Side-chain swaps in a minibinder against a sugar glycosyltransferase

The target is a sugar glycosyltransferase from Enterobacterales.

Target sequence: MDSIFKQLYRYTHARVMRHNENFWPYIAIQRADEDHIQKLSYCRKNVPLENLSDLHAKVSGDVTILATGPSINSLDLQKLSDTTFIGVNGAYHLRNNVKFSYYVIVDRGFVKQRANLVKDVLADKNLVLFTTVHCLNDMLKSVLLNDIQCRLAIIEDLSFKVFREKVMPYDYERYYREKNGIKIFPTEPRAGFSWDIRQGIFDAGTVAYWALQIAAWLGAHRILLAGVDMNNFDAPRFYESEGDKLPSFLSSNFESIIRPAFLHASRELGRANIKTYNLCLNSGLGDDIFEKTTPDVLFPQK

Starting binder sequence: SDVEAKANDPDFVRRFLSALAGVKREFKLTNAQVYEVASLYYYWQLGDEDARREFQEKYGDALLAALERYGGDGIRFL

The predicted pose of the binder on its target:
């Protein structure tokens, strides 16, 4: 059912603005000089936000991105305990095994289908949640603003900035080539890497790629990828059963979008002296992208 | 709430959009001003006193009277 505001928005805006149709007038924003969202209100109530500038280079060591591929089940997470953890999506099922300092939820389908786990993330006062206005708007349909205990950091997809026109990959160079810290790759379709997440983040069809750019912003010296399998796209995630798994578009996007983006991002990270390891030995992301290794090799046990 | 339910009622939506079009023409509002009028009126009807105050300061009683004139009883939320 379309409200007054959705209909008014649709009939008075071009199709390139359609990704905003559920926001007005419930969402209002103010942007900083760096173009990140500095202030956010929901139904005219202020949403407290972390300043992304205050998060820049906050971590000075190893960052583990803990994704959700089944290889997680074979991984000794205790050997990674001294690293800073960034969890994504359903990785929060591991909350009793690892302490998450940072978290990433940018998948609206996940917000809708795993609402109880999302509530648990929102209740964790010890983490910073990186999310989009789209996801937060969906969360606030079922969670009261005052019940959110985590710190919130708003990030944006460079294709879908709030109250801006949609930017297709073929237009990235026109819109973003002159932006400091934005790297656009000669891939088809165009991909990129954002060194300055205040301006936005390139989506490459997986939350792991968002987390990679966030880890770089946080100041990671080394990045460890856990659960980024990309090798059996029909397998349930480590926390799912066959009857309970959510759909995935990784198989259709891997060769065309995901792999090329990670390959070029690997080269960017290398130029910046940020070593990135893949802890899934049989990952579909080859050794030419990220060196495959184990926690035992990286953190020899006493 | 009754306000939220009316905002989703197709008959109410049609009447409210028609009223906004009348107000836009009469007061020569930009699209941005039409959006602001609609938003402030909605939150005013939800009980937001700051929205009521902002509406009256920026647009005055004449615009409210016109909104109700073009929409009649059909644009009232309550």
């Amino acid at each position: 059912m379309d409200s007054i505001f959705k209909q008014l928005y649709r009939y008075t805006h071009a199709r390139v603005m359609r990704h905003n149709e559920n926001f007005w007038p419930y969402i209002a924003i103010q942007r900083a000089d760096e173009d990140h969202i500095q202030k956010l209100s929901y139904c005219r109530k202020n949403v407290p936000l972390e300043n992304l500038s205050d998060l820049h280079a906050k971590v000075s060591g190893d960052v583990t991105i803990l994704a959700t591929g089944p290889s997680i089940n074979s991984l000794d997470l205790q050997k990674l305990s001294d690293t800073t953890f960034i969890g994504v999506n359903g990785a929060y099922h591991l909350r009793n095994n690892v302490k998450f300092s940072y978290y990433v939820i940018v998948d609206r389908g996940f917000v809708k289908q795993r609402a109880n786990l999302v509530k648990d993330v929102l209740a964790d006062k010890n983490l910073v949640l990186f999310t989009t206005v789209h996801c937060l708007n969906d969360m606030l349909k079922s969670v009261l603003l005052n019940d959110i205990q985590c710190r919130l950091a708003i990030i944006e997809d460079l294709s879908f900035k709030v109250f801006r026109e949609k930017v297709m990959p073929y237009d990235y160079e026109r819109y973003y080539r002159e932006k400091n810290g934005i790297k656009i790759f000669p891939t088809e379709p165009r991909a990129g890497f954002s060194w300055d997440i205040r301006q936005g983040i390139f989506d490459a069809g997986t939350v792991a790629y968002w987390a990679l750019q966030i880890a770089a912003w946080l100041g990671a010296h080394r990045i460890l990828l856990a659960g980024v399998d990309m090798n059996n796209f029909d397998a349930p995630r480590f926390y799912e059963s066959e009857g309970d798994k959510l759909p995935s578009f990784l198989s259709s996007n891997f060769e065309s979008i995901i792999r090329p983006a990670f390959l070029h991002a690997s080269r960017e990270l290398g130029r910046a002296n940020i070593k990135t390891y893949n802890l899934c030995l049989n990952s579909g992301l080859g050794d030419d992208i990220f060196e495959k290794t184990t926690p035992d090799v990286l953190f020899p046990q006493k | 709430s009754d306000v939220e339910a009316k905002a989703n009622d197709p008959d109410f939506v049609r009447r409210f959009l028609s009223a906004l079009a009348g107000v836009k023409r009469e007061f020569k509002l930009t699209n941005a001003q039409v959006y602001e009028v609609a938003s402030l009126y909605y939150y005013w009807q939800l009980g937001d006193e700051d929205a009521r105050r902002e509406f009256q300061e920026k647009y005055g009683d004449a615009l409210l009277a016109a909104l109700e004139r073009y929409g009649g009883d059909g644009i009232r939320f309550l």

All structures and binding effects described here are model predictions, not experimental findings.

Round 1. The swap Asn8His is made in helix 1 of the starting binder, which serves as the template until a variant improves on it. Asn8 rests against Ser3, in a loop at the target's N-terminus. Once Asn8His is introduced, the design is predicted to bind more tightly, and it becomes the template. His8 also lies against Ser3. Its ring may offer the loop a broader surface while remaining polar, although this retained contact does not by itself explain the gain.

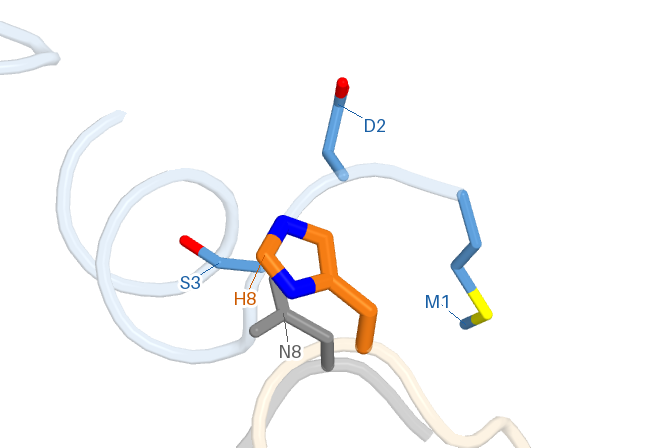
The Asn8His site, with the old side chain in gray, the new one in orange and target residues Met1, Asp2 and Ser3 in blue. Only one of the repeated predictions is pictured each time, with dashes for its possible hydrogen bonds; the description keeps to bonds found in a majority of the models.

Round 2. Glu54Phe puts an aromatic ring in binder helix 4, where the glutamate forms a salt bridge with target Arg44. Predicted affinity after the swap stands far below that of the template, which keeps Glu54. The variant cannot be placed reliably on the target, so its contacts are unknown. Phenylalanine has no charge to pair with the arginine, and the lost salt bridge is a plausible cause.

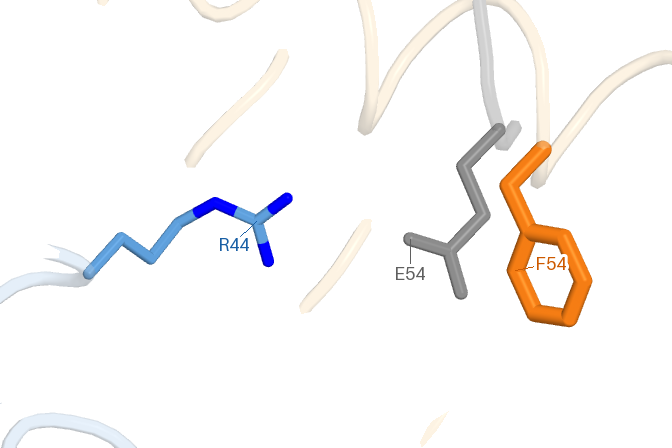
The Glu54Phe swap beside target Arg44.

Round 3. Tyr43Gln alters binder helix 3. The tyrosine hydrogen-bonds to the backbone of target Pro25 and lies against Pro25, Cys43 and Arg44. The complex bearing Tyr43Gln is predicted to be much looser than that of the template, so Tyr43 stays. No dependable binding arrangement emerges for the variant. Glutamine can form hydrogen bonds, but it probably lacks the reach and flat surface with which tyrosine spans these target loops.

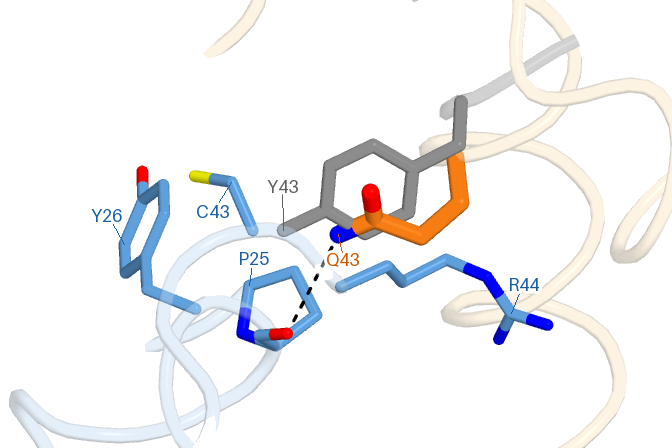
The Tyr43Gln swap with target Pro25, Tyr26, Cys43 and Arg44.

Round 4. Tyr35Met replaces another tyrosine of binder helix 3. This one touches target Leu8, Thr12, His13 and Trp24, and hydrogen-bonds to Thr12 and His13. The computed effect on binding is strongly favorable, and Met35 joins His8 in the template. Methionine keeps contact with Thr12, His13 and Trp24, exchanges Leu8 for Tyr9 and gives up the hydrogen bonds. A flexible, nonpolar chain may follow this surface better than a rigid ring does, enough to outweigh the lost polar interactions.

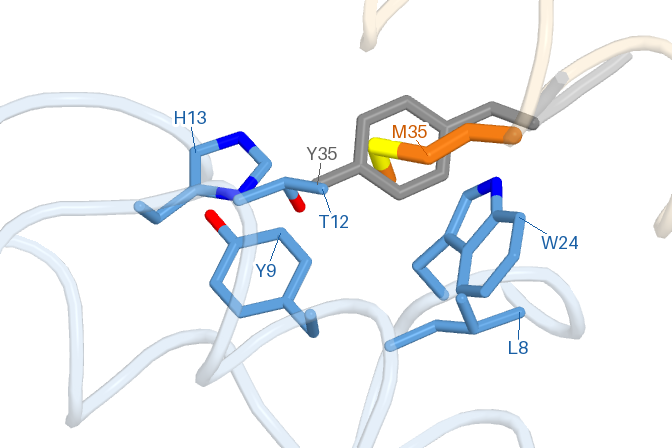
The Tyr35Met swap among target Leu8, Tyr9, Thr12, His13 and Trp24.

Round 5. Ala51Tyr enlarges a residue of binder helix 4 that only grazes target Arg44. With this swap in place, the design becomes a far weaker binder in the model, and the template retains Ala51. Tyr51 does settle against Arg44, but binder Val13 loses target Met1, and binder Ser39 loses target Pro25. The bulky ring may shift the binder's seating, so that a local gain costs contacts elsewhere.

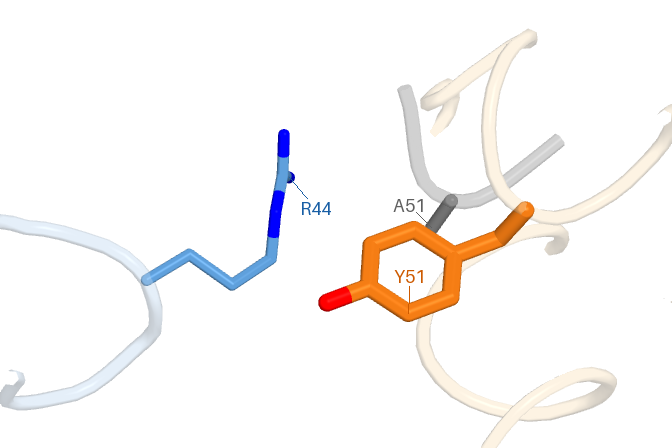
The Ala51Tyr swap beside target Arg44.

Round 6. Ser39Val changes a small polar residue of binder helix 3 that sits against target Trp24 and Pro25. Computed affinity falls well below that of the template, and the swap is dropped. Val39 keeps these neighbors and adds target Phe5, while binder Phe12 gains target Ile4. However, binder His8, Val13 and Leu17 lose their contacts with target Asp2, Met1 and Ile4, respectively. Valine branches close to the backbone, and nonpolar bulk there may disturb the fit of the target's N-terminal segment.

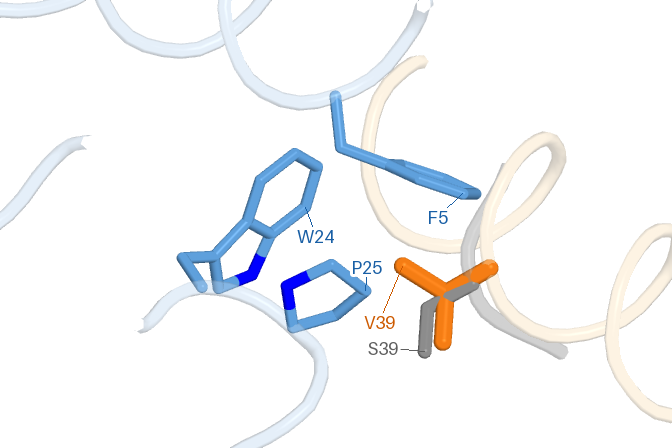
The Ser39Val swap with target Phe5, Trp24 and Pro25.

Round 7. Ala7Lys lengthens a residue of binder helix 1 whose backbone hydrogen-bonds to the backbone of target Ile4. The resulting complex is predicted to be tighter than that of the template, and Lys7 is carried forward with His8 and Met35. The backbone bond persists, and the lysine now lies along target Ile4 and Phe5 and hydrogen-bonds to Tyr26. Both parts of the side chain probably contribute, with the hydrocarbon stem covering nonpolar surface and the amino tip reaching a polar partner.

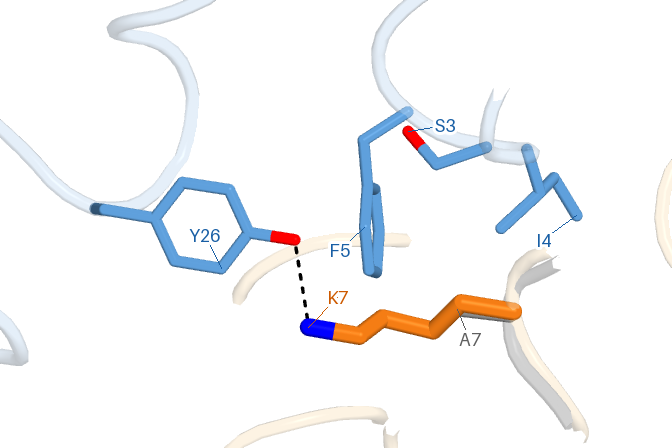
The Ala7Lys swap with target Ser3, Ile4, Phe5 and Tyr26.

Round 8. Pro10Met replaces a proline in binder helix 2 that touches target Met1. The predicted effect on binding is about neutral, and the template is unchanged. Met10 finds no lasting partner on the target. Since the contact with Met1 disappears at little cost, it probably contributes little, as is common at the mobile end of a chain.

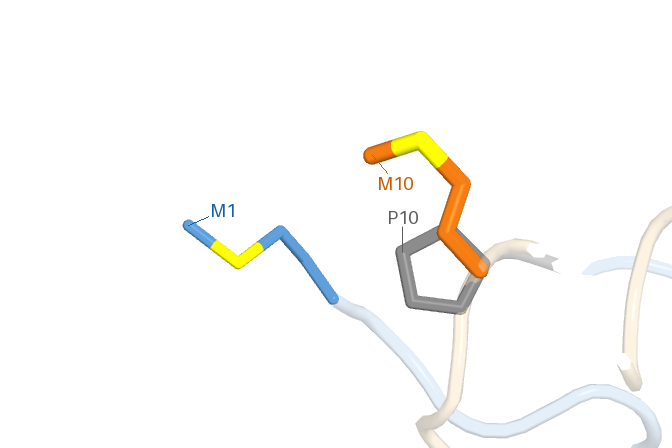
The Pro10Met swap beside target Met1.

Round 9. Met35Tyr returns tyrosine to binder helix 3, now in the presence of Lys7. The methionine contacts target Tyr9, Thr12, His13 and Trp24. Once tyrosine is restored, predicted binding becomes much weaker, so the template keeps Met35. Tyr35 regains Leu8 and its hydrogen bonds to Thr12 and His13 but loses Tyr9, while binder Ala38 picks up target Trp24. This mirrors round 4 and suggests that fit, perhaps against Tyr9, matters more here than hydrogen bonding.

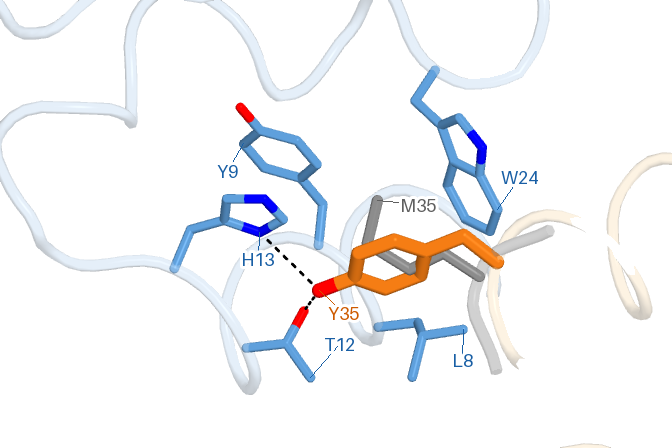
The Met35Tyr swap among target Leu8, Tyr9, Thr12, His13 and Trp24.

Round 10. Asn31Leu exchanges an amide for a nonpolar group of similar size in binder helix 3, where Asn31 rests on target Thr12. Modelled affinity stands roughly level with that of the template, and Asn31 remains. Leu31 only brushes Thr12. The position appears peripheral, with little surface within reach for a hydrophobic side chain to bury.

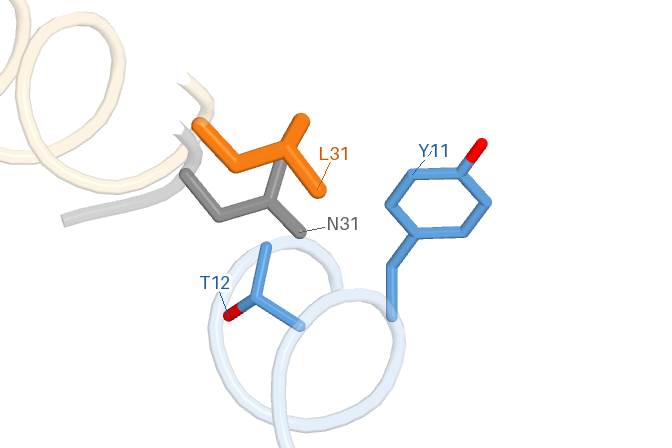
The Asn31Leu swap with target Tyr11 and Thr12.

Round 11. Met35Phe places a ring without a hydroxyl in binder helix 3, where methionine meets target Tyr9, Thr12, His13 and Trp24. The complex bearing this swap is expected to be looser than that of the template, and Met35 is retained. Phe35 touches all of these residues as well as Leu8, and binder Ala38 gains target Trp24. Meanwhile, binder Asn31 loses target Thr12, and binder Ser39 loses Trp24. Because phenylalanine reaches Tyr9 and still falls short, that contact alone cannot explain the advantage of methionine. A slim, adaptable shape better accounts for its lead over both aromatic residues.

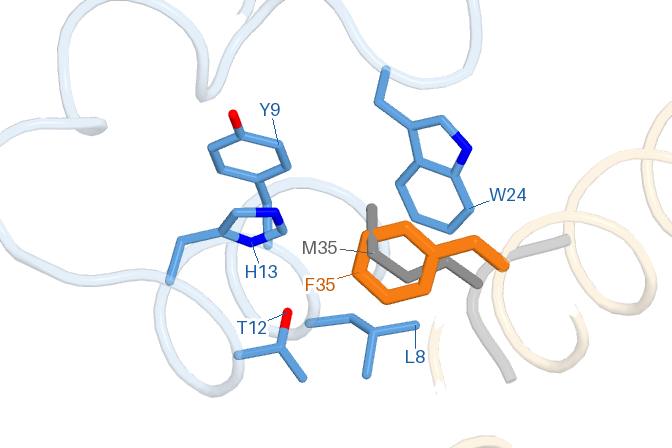
The Met35Phe swap among target Leu8, Tyr9, Thr12, His13 and Trp24.

Round 12. Asp48Leu removes a charge from a binder loop, where the aspartate lies against target Arg44 and forms a salt bridge with it. The computed effect on binding is essentially neutral, and Asp48 stays in the template. Leu48 still touches Arg44, without the salt bridge. Binder Glu54 may supply enough charge pairing on its own, or leucine may compensate by covering the arginine's hydrocarbon stem.

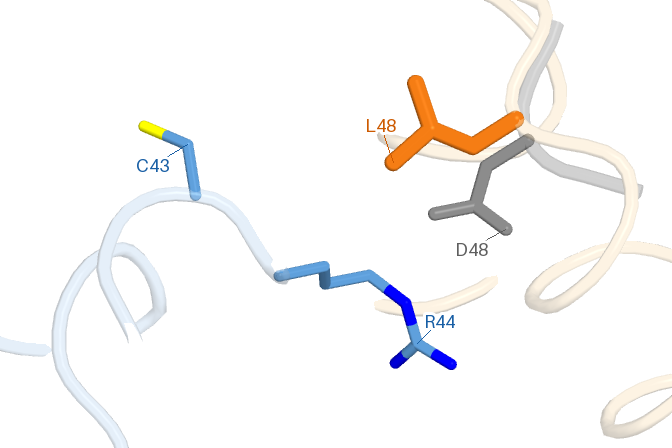
The Asp48Leu swap with target Cys43 and Arg44.

Round 13. Lys7Tyr brings an aromatic residue into binder helix 1. The lysine contacts target Ile4 and Phe5 and hydrogen-bonds to Tyr26, in addition to its backbone bond with Ile4. With tyrosine introduced, the design becomes a weaker binder in the prediction, and the template keeps Lys7. Tyr7 preserves the backbone bond and the contacts with Ile4 and Phe5, but not the hydrogen bond to Tyr26. That polar link is therefore a likely part of lysine's advantage over both alanine and tyrosine.

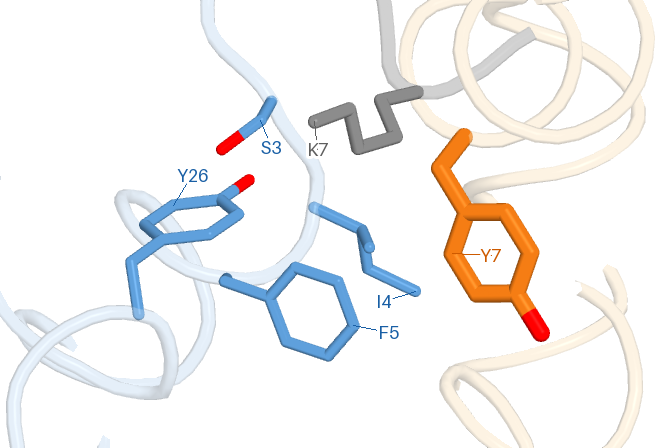
The Lys7Tyr swap with target Ser3, Ile4, Phe5 and Tyr26.

Round 14. Ser39Asp adds a negative charge to binder helix 3, where the serine adjoins target Trp24 and Pro25. Predicted affinity is about level with that of the template, which retains Ser39. Asp39 touches the same target residues. Taken with round 6, this suggests that the site accepts a somewhat larger side chain if it is polar and unbranched at the beta carbon, although the results do not separate these properties.

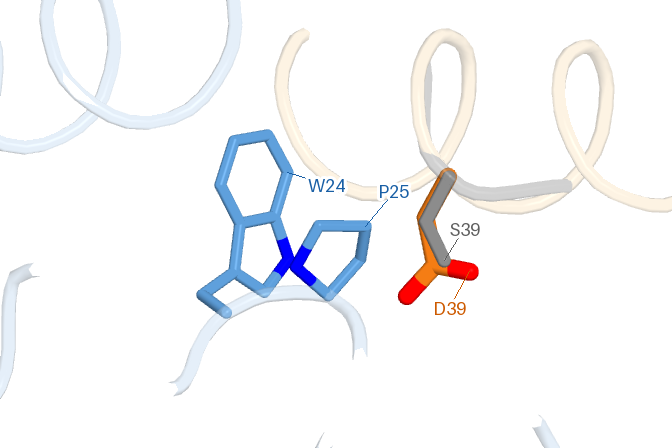
The Ser39Asp swap with target Trp24 and Pro25.

The best design is the template established in round 7, which carries Ala7Lys/Asn8His/Tyr35Met. It is predicted to bind far better than the starting binder, and its interface is modelled with confidence.

Final binder sequence: SDVEAKKHDPDFVRRFLSALAGVKREFKLTNAQVMEVASLYYYWQLGDEDARREFQEKYGDALLAALERYGGDGIRFL

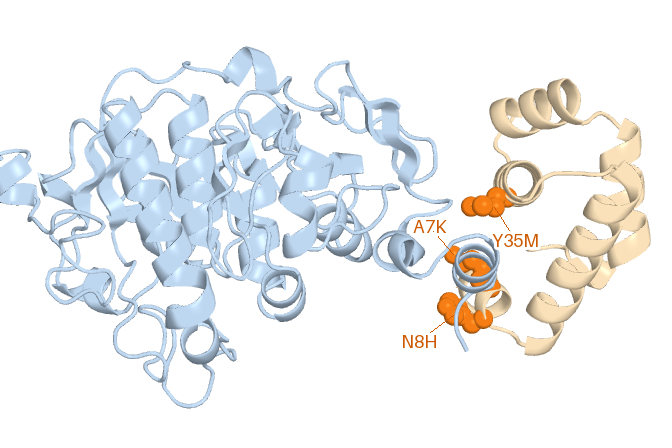
The whole final complex, with the target in pale blue, the binder in pale orange and the side chains that differ from the start as orange spheres.

The predictions favor a binder that covers the target's N-terminal segment and helix, together with the loops bearing Trp24 to Tyr26 and Cys43 to Arg44. At binder position 35 they favor flexible, nonpolar methionine. Position 7 does best with lysine, whose long chain crosses target Ile4 and Phe5 and hydrogen-bonds to Tyr26, and position 8 does better with histidine than with asparagine. Binder Tyr43 and Glu54 appear to be anchors, the first supplying a ring and a hydrogen bond at target Pro25, the second a negative charge for target Arg44. Binder Val13, Phe16, Leu17, Tyr42 and Phe77 together cover target Ile4, Phe5, Leu8 and Tyr26, although no swap tests their importance.

Binder positions 10, 31 and 48 tolerate the nonpolar replacements tried but gain nothing from them, and position 39 accepts either serine or aspartate. The predictions disfavor tyrosine or phenylalanine at 35, tyrosine at 7 or 51, valine at 39, glutamine at 43 and phenylalanine at 54. On this surface, they reward a new contact mainly when the rest of the interface stays in place.